# Design review: a minibinder against a Syntrophus response regulator receiver domain

The binder covers a largely nonpolar surface formed by two target helices and the loops and strand between them. The target is a response regulator receiver domain protein from an unclassified Syntrophus, and the sequence shown may be one domain of it.

Target: MLKILLVRRDADSLSSLSSALGGYKEVELETASSGEEALTLLSGRTADLVVADENLGDMTGIELSRRLVNVNPMINCAVVSSLSPEEFHEATEGLGIMSQLPEHSTAHDAEIVISTLKCIKGILD

The starting design is a helical minibinder of 89 residues.

Starting design: MLEELFAIFEDIEEILENRENWDQYKEMAEEYEKKLEQYVEELKFRRERAEDEEEKKRLKDLLAFAEFLLRKMRNLLFLMEEEEEKENN

Backbone model:
């Protein structure tokens, strides 16, 4: 069972990605509507992956990813961002971000993320 | 290689459980980051040249795991730098 926390400001944000992730039987998908809500949830439980939308209202997805390192550096993080790859690298320098996701993430993006998580967990199990 | 990657994973977990001793672990963590970078580049090179499907699958898994460990080691070093800066101020 892959535990994924999707962090998005509005329920309509990232709807394609959310629907695709929820379609995998091995995925337990939970949501949070802000960066602070996500941090609170993760202080009391773990997740295999946090997917953070670009703008959460109270913070950006990149800022959430930075805060997550202090909460639990072992949680994987994928961040939606419209920055160029070079700009994203500079903005997240020193952080171990699993992937940069496009603004209009699709079922293909979900497939890649889940495949990566399965590879990692398959070795650890 | 897999055996070495598992050893690094176990050391990351041990280091995270012993925050009061991070000053003793920082050099080792820096060496692990360099070693993981080398493993990732080696695995990418081997994946590019692999022709056998079973070897491709094995290399895909190893690369994903090595990249995972590299990311976690960088997170650990980030935390160690923050802790060190607090002590120097």
């Amino acid at each position: 069972m892959l535990k994924i926390l999707l962090v998005r400001r509005d329920a309509d944000s990232l709807s394609s990605l959310s629907s695709a992730l929820g379609g995998y039987k091995e995925v337990e998908l939970e949501t949070a509507s802000s960066g602070e809500e996500a941090l609170t949830l993760l202080s009391g439980r773990t997740a295999d992956l946090v997917v953070a939308d670009e703008n959460l209202g109270d913070m950006t997805g990149i800022e959430l990813s930075r805060r997550l390192v202090n909460v639990n550096p072992m949680i994987n993080c994928a961040v939606v961002s419209s920055l160029s790859p070079e700009e994203f690298h500079e903005a997240t320098e020193g952080l171990g971000i699993m992937s940069q996701l496009p603004e209009h993430s699709t079922a293909h993006d979900a497939e890649i993320v889940i495949s990566t998580l399965k590879c990692i967990k398959g070795i650890l199990d | 290689m897999l055996e070495e990657l598992f050893a690094i994973f176990e050391d990351i977990e041990e280091i995270l459980e012993n925050r009061e001793n991070w000053d003793q672990y920082k050099e080792m963590a820096e060496e692990y980051e360099k070693k993981l970078e080398q493993y990732v580049e080696e695995l990418k090179f081997r994946r590019e040249r692999a022709e056998d499907e079973e070897e491709k699958k094995r290399l895909k898994d190893l690369l994903a795991f090595a990249e995972f460990l590299l990311r976690k080691m960088r997170n650990l070093l980030f935390l160690m730098e923050e802790e060190e800066e607090k002590e120097n101020n």

At one end of the site, the target's C-terminal helix presents S115, C119, I120, I123 and L124. The middle consists of the P73–I75 loop and the strand residue N76, while V69, N70 and the G94–M98 loop complete the surface. The binder lays helix 3 across this site, with helix 1 alongside.

All structures and outcomes here come from computer prediction, so the effects on binding are plausible estimates and have not been measured. Each trial is compared with the baseline, the best design up to that point.

## Helix 3 across the site

Trial 1 makes the substitution F68N, and predicted binding is essentially unchanged. Binder F68 rests against target N76 and I120. Asparagine keeps the contact with I120 and forms a hydrogen bond to N76. Nearby, binder A64 leaves C119, and binder K72 trades its hydrogen bonds to the P73 and I75 backbone for one to the M74 backbone. This partly polar spot appears able to accept hydrogen bonding in place of ring packing. The baseline keeps F68.

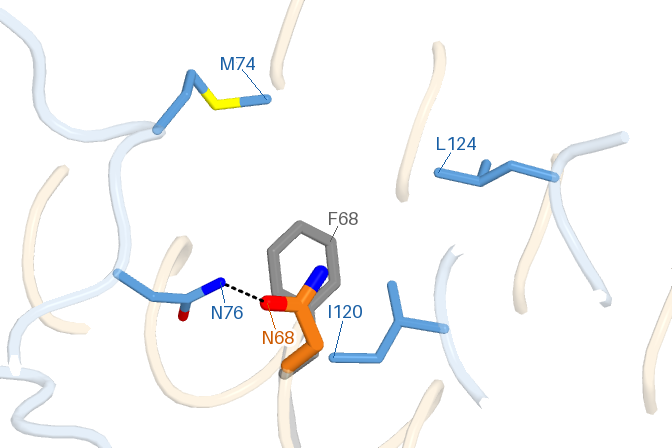
F68N beside target M74, N76, I120 and L124, with the old side chain gray, the new one orange and target residues blue, as in all the close-ups. In every panel, a dashed line is a polar contact in that particular model; the text counts only contacts that most of the models share.

Trial 2, K60I + F65L, comes out behind in the prediction. Binder K60 lies against target C119 and donates a hydrogen bond to S115, whereas isoleucine has no donor in its side chain and only grazes C119. L65 still meets I123 and L124, with less surface to offer than phenylalanine. Binder F68 gains contact with M74 and L124, and K72 bonds to N76, evidently without making up the difference. Either substitution could be responsible, and neither is kept.

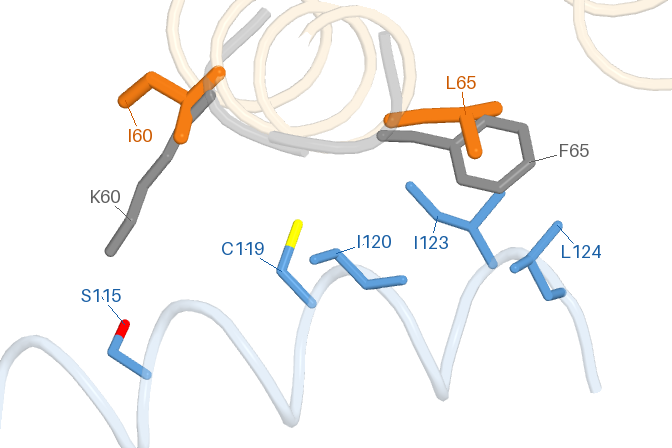
K60I + F65L with target S115, C119, I120, I123 and L124.

In trial 3, R71V ranks lower. The long binder arginine lies along target G96 and M98, while valine touches G96 and I97. Other contacts shift too: binder K60 lets go of S115 and C119 and I12 leaves M74, although F68 reaches L124 and K72 finds new hydrogen bonds. Valine branches close to the backbone and is a mediocre helix former, so it may disturb the seating of helix 3. R71 stays.

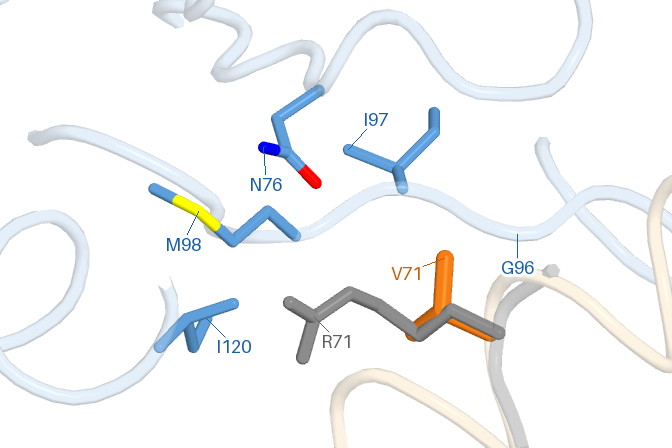
R71V with target N76, G96, I97, M98 and I120.

With F9D + L79F in trial 4, predicted binding is greatly reduced. Binder F9, on helix 1, covers target M74 and L124. Aspartate brings a charge to this greasy patch and hardly reaches L124. Binder L79 fits against V69, N70 and P73, but the larger phenylalanine only brushes V69 and N70, and binder L76 takes up contact with P73. K72 also loses its backbone hydrogen bonds. A misplaced charge and a poorly fitting ring are both plausible causes, and the pair is discarded.

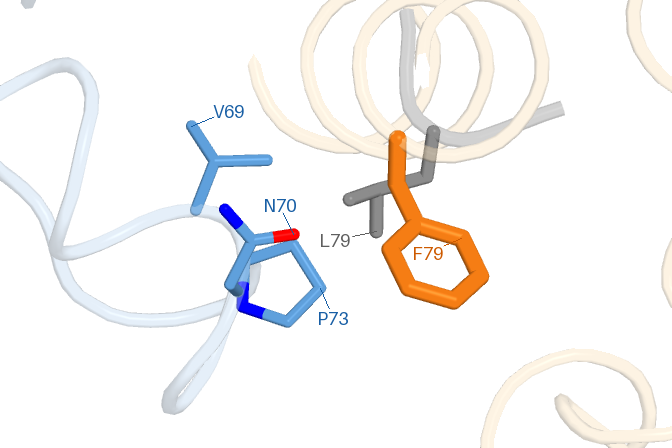
L79F with target V69, N70 and P73.

Trial 5 introduces F68Y, which ranks level with the baseline. Tyrosine preserves the packing against target N76 and I120 and extends to L124. The added hydroxyl seems to be accommodated without any evident benefit, so F68 remains.

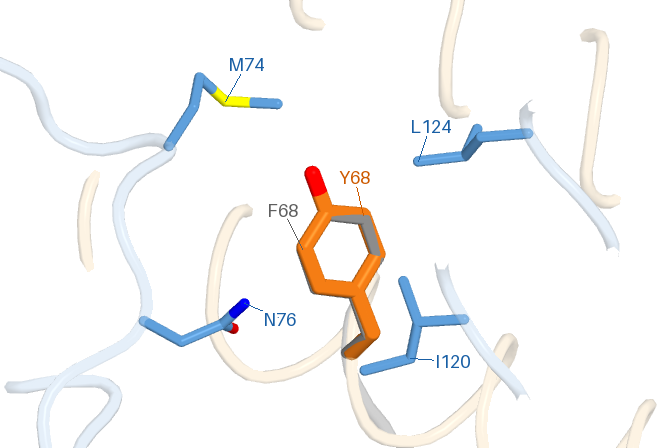
F68Y with target M74, N76, I120 and L124.

N75S, in trial 6, is expected to reduce affinity. Binder N75 sits against target V69 and hydrogen bonds to the backbone of both P73 and G96, tying the two loops together. The shorter serine gives up these contacts and bonds to the L95 backbone instead, while binder K72 picks up packing on P73. The reach of the amide probably matters here, since a hydroxyl alone does not reproduce the bridge. N75 is retained.

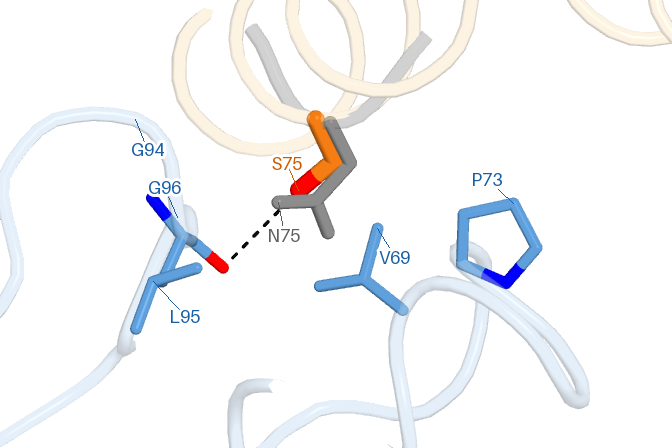
N75S with target V69, P73, G94, L95 and G96.

## The target's C-terminal helix and the adjoining surface

Trial 7 combines F9L + F65T and falls behind in the prediction. Binder L9 still touches target L124 but no longer reaches M74. T65 keeps the partners of phenylalanine, I123 and L124, though it is smaller and more polar. Binder F68 gains L124 as A64 loses C119. Thinner coverage of the nonpolar surface is a likely explanation, but the cost cannot be divided between the substitutions. Both phenylalanines stay.

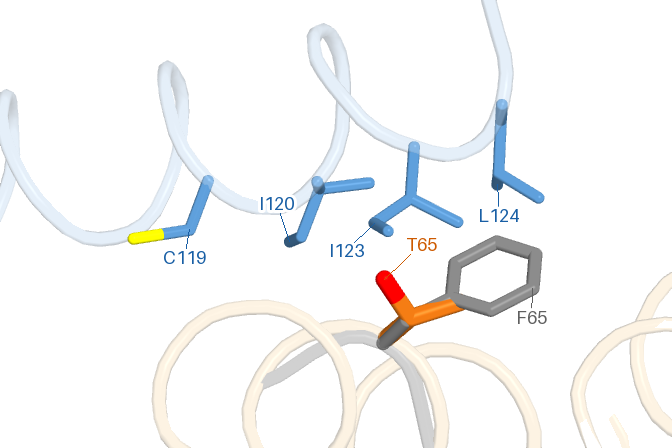
F65T with target C119, I120, I123 and L124.

In trial 8, F6L + D61A comes out ahead in the prediction. Binder F6 packs against target I123 and L124, which leucine only skims. Binder residue 61 touches C119 as either aspartate or alanine. No added packing at these positions accounts for the gain. Alanine may help by removing a carboxylate from beside a nonpolar cysteine and by favoring the helix, although neither substitution is tested alone. Both enter the baseline.

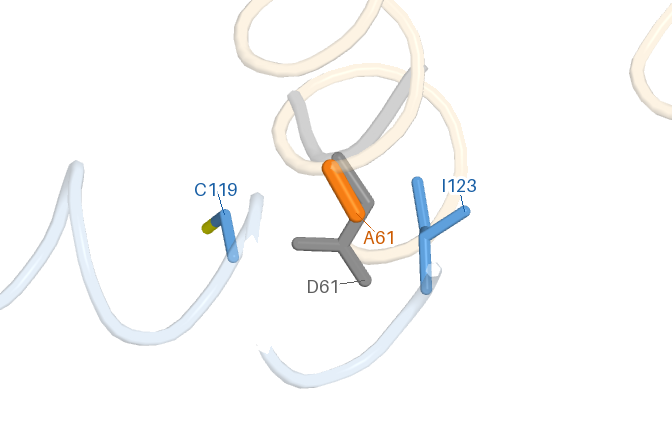
D61A with target C119 and I123.

Trial 9 applies F68Y to this new baseline, and predicted binding holds steady. Both rings contact target N76 and I120, and this time tyrosine does not extend to L124. As in trial 5, the hydroxyl appears to add little, and it is not adopted.

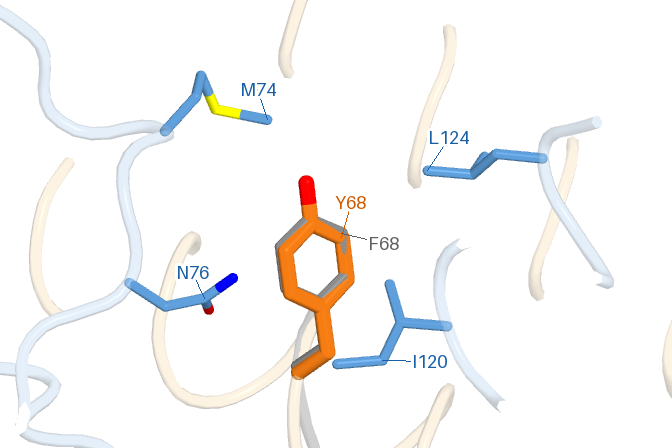
F68Y with target M74, N76, I120 and L124.

Trial 10, R71K + F78N, ranks far lower. In the present baseline, binder R71 hydrogen bonds to target N76 as well as lying along G96 and M98, and binder F78 covers V69 and L95. The variant cannot be placed reliably on the target, so there are no new contacts to interpret. Lysine preserves the charge at 71, whereas asparagine strips a large nonpolar surface from 78. That makes F78N the more obvious suspect, though this is only an inference. The baseline stands.

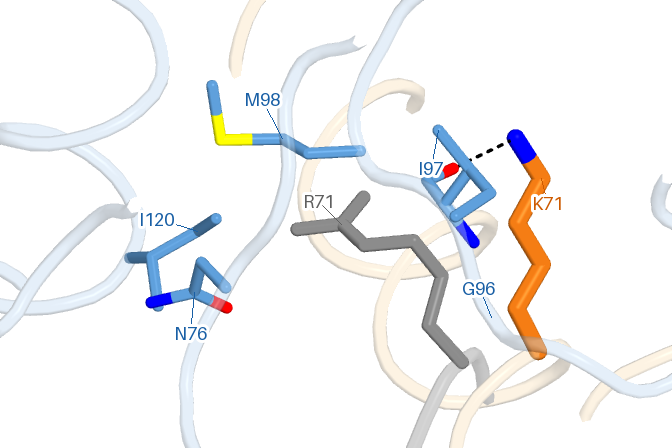
R71K with target N76, G96, I97, M98 and I120.

F65W alone makes up trial 11, and it is expected to reduce affinity sharply. Binder F65 now rests on target I120, I123 and L124. Tryptophan touches the same residues, and binder N75 gains contact with P73, so the contacts do not explain the drop. The larger ring system may fit badly between the helices. Phenylalanine is kept.

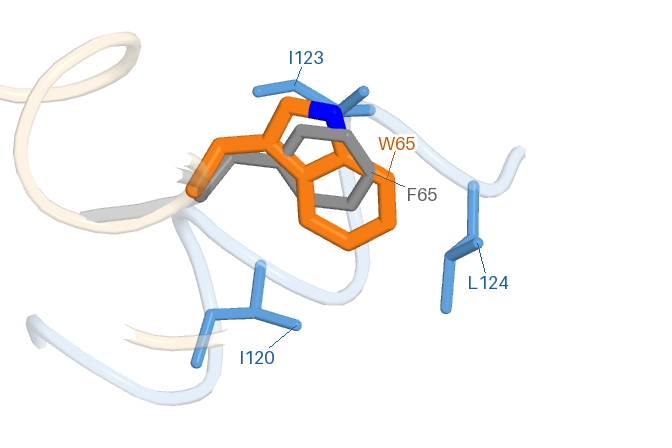
F65W with target I120, I123 and L124.

## The loops around M74 and G96

In trial 12, L16W lowers predicted binding. Binder L16, on helix 1, packs against target P73 and M74. Tryptophan holds only P73, which binder N75 now also touches. The compact leucine probably follows the contour of this loop better than a broad, rigid ring does, and it stays in the baseline.

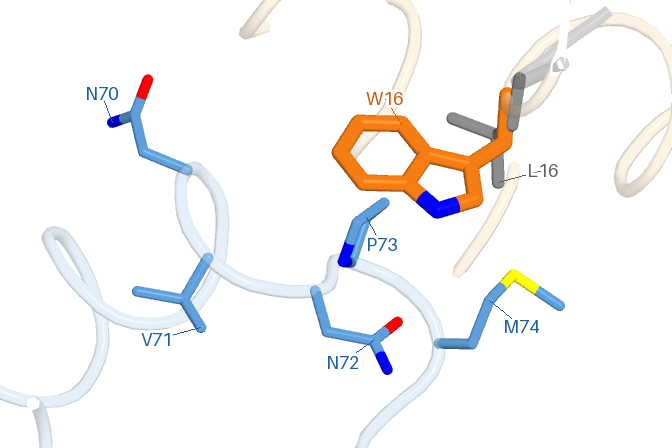
L16W with target N70, V71, N72, P73 and M74.

Trial 13 pairs A61W + K72M and makes no real difference to the ranking. Binder W61 spreads from target C119 onto G122 and I123. Methionine at 72 keeps the lysine's packing against M74 but cannot make its hydrogen bonds to the P73 and I75 backbone. Binder N75 again adds P73. Extra packing may offset the lost bonds, or both changes may be nearly neutral. Neither is carried forward.

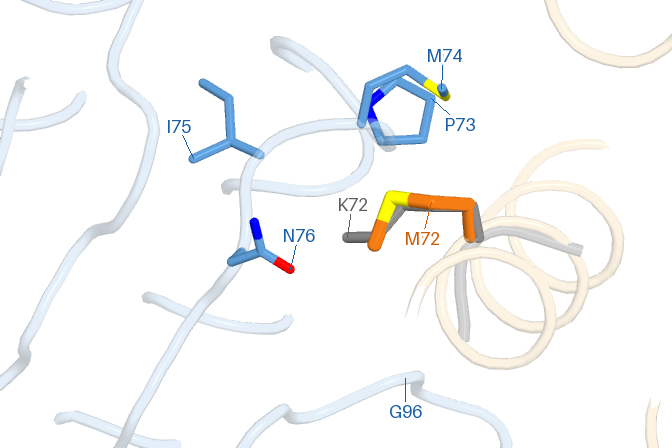
K72M with target P73, M74, I75, N76 and G96.

R71M, in trial 14, leaves predicted binding about where it was. Methionine lies on target G96 and I97, giving up the arginine's contact with M98 and its hydrogen bond to N76. Binder K72 takes over the bond to N76 and releases the P73 backbone, while N75 packs against P73. A positive charge at 71 therefore seems dispensable, although this trial does not displace R71.

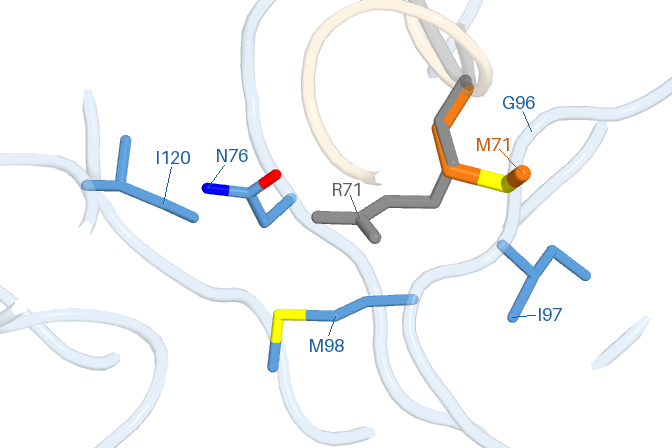
R71M with target N76, G96, I97, M98 and I120.

With R71N in trial 15, predicted binding is improved. Asparagine touches only target G96, and binder K72 again switches from the P73 backbone to N76. The same switch occurs with methionine, so it cannot by itself explain the gain. A compact polar side chain may sit more comfortably against the exposed loop backbone than long arginine and methionine or branched, nonpolar valine. N71 joins the baseline.

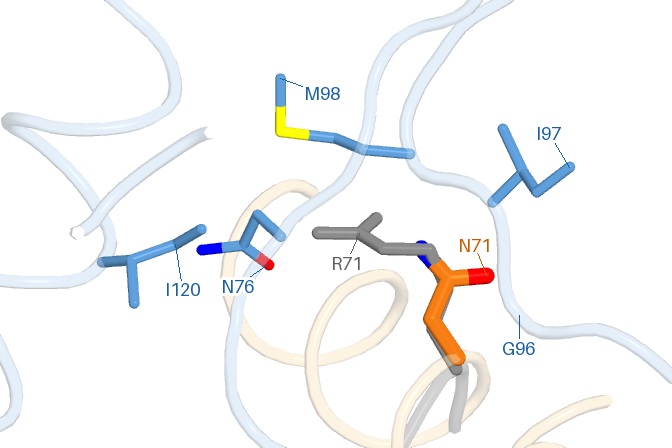
R71N with target N76, G96, I97, M98 and I120.

Trial 16, R58E + K72I, ranks alongside the baseline. Binder residue 58 has no lasting contact with the target with either charge. I72 keeps the packing on target M74 but loses the lysine's hydrogen bonds to N76 and the I75 backbone, and binder I12 slips off M74. Together with trial 13, this suggests that those bonds are optional when position 72 still covers M74, though both trials include another substitution. The pair is not kept.

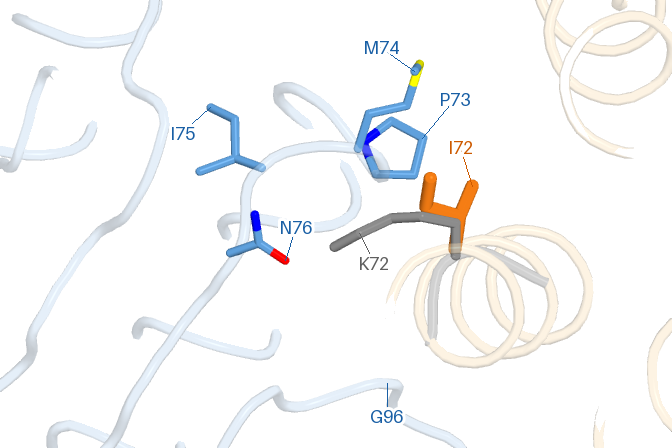
K72I with target P73, M74, I75, N76 and G96.

## The V69 edge and the pocket beside N76

In trial 17, N21R + F78Y is expected to leave affinity much the same. Binder residue 21 lies in a loop and makes no persistent target contact before or after. Tyrosine at 78 meets target R66, V69 and L95, just as phenylalanine does in this baseline, while binder F9 loses M74. The ring appears to supply the useful packing with or without a hydroxyl. The baseline is unchanged.

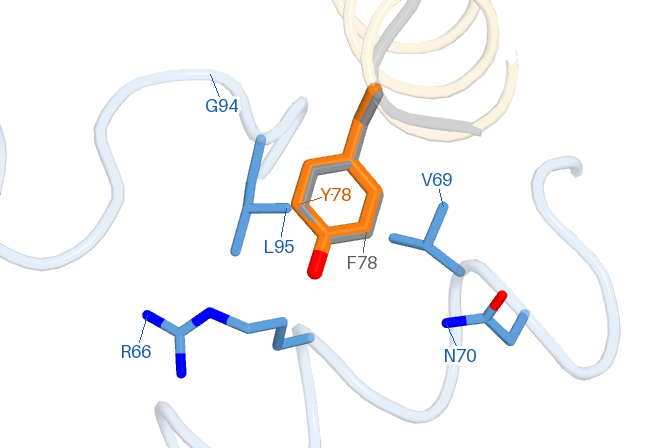
F78Y with target R66, V69, N70, G94 and L95.

Trial 18 makes F68W, which comes out behind in the prediction. Where phenylalanine packs against target N76 and I120, tryptophan touches M74, I120 and L124 and hydrogen bonds to N76. Helix 1 loses contact at the same time, with binder L2 leaving I123 and both F9 and I12 leaving M74. Since asparagine and tyrosine are tolerated here, the likely problem is bulk that crowds out the neighboring helix. F68 is retained.

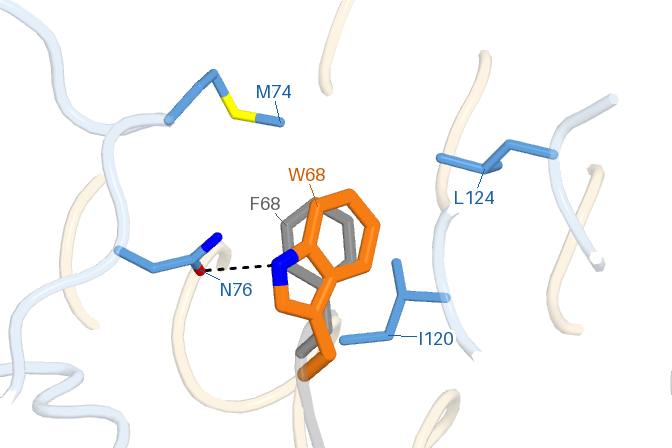
F68W with target M74, N76, I120 and L124.

## What this surface asks of a binder

The best design overall is the one from trial 15, carrying F6L + D61A + R71N. It ranks higher than the starting design, and its interface is predicted with confidence.

Final design: MLEELLAIFEDIEEILENRENWDQYKEMAEEYEKKLEQYVEELKFRRERAEDEEEKKRLKALLAFAEFLLNKMRNLLFLMEEEEEKENN

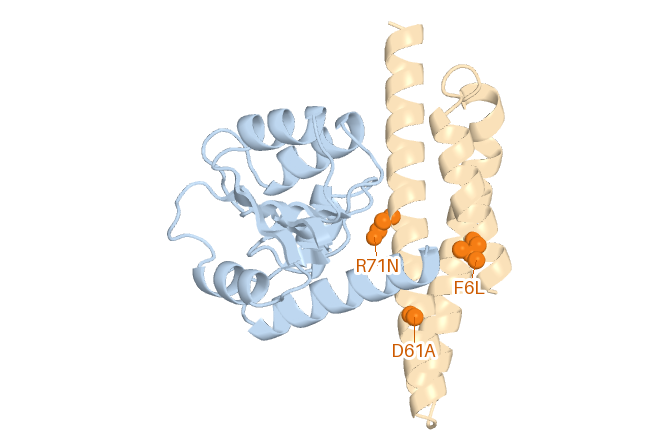
The whole final complex, with the target pale blue, the binder pale orange and the side chains that differ from the start as orange spheres.

The predictions favor nonpolar side chains of well-matched size over the target's hydrophobic patches. Binder F65 covers I123 and L124, F9 spans M74 and L124, and L16 fits P73 and M74. Near target V69, they favor an aromatic ring at binder 78 and leucine at 79. The evidence for 9, 78 and 79 comes only from paired substitutions, as does that for K60, which reaches target S115, and for the L6 and A61 combination.

Along the target loops, the predictions favor asparagine at binder 75, bridging the backbone of P73 and G96, and at 71, beside G96. There is more freedom at binder 68, which accepts phenylalanine, tyrosine or asparagine, and apparently at 72, where lysine, methionine and isoleucine all cover M74.

The substitutions to avoid are tryptophan at binder 16, 65 or 68, valine at 71 and serine at 75. Paired trials also argue against a charge at 9, shrinking 65 and removing the ring at 78. On this surface, the predictions appear to reward side chains that let both binder helices sit closely, more than those that simply reach additional target residues.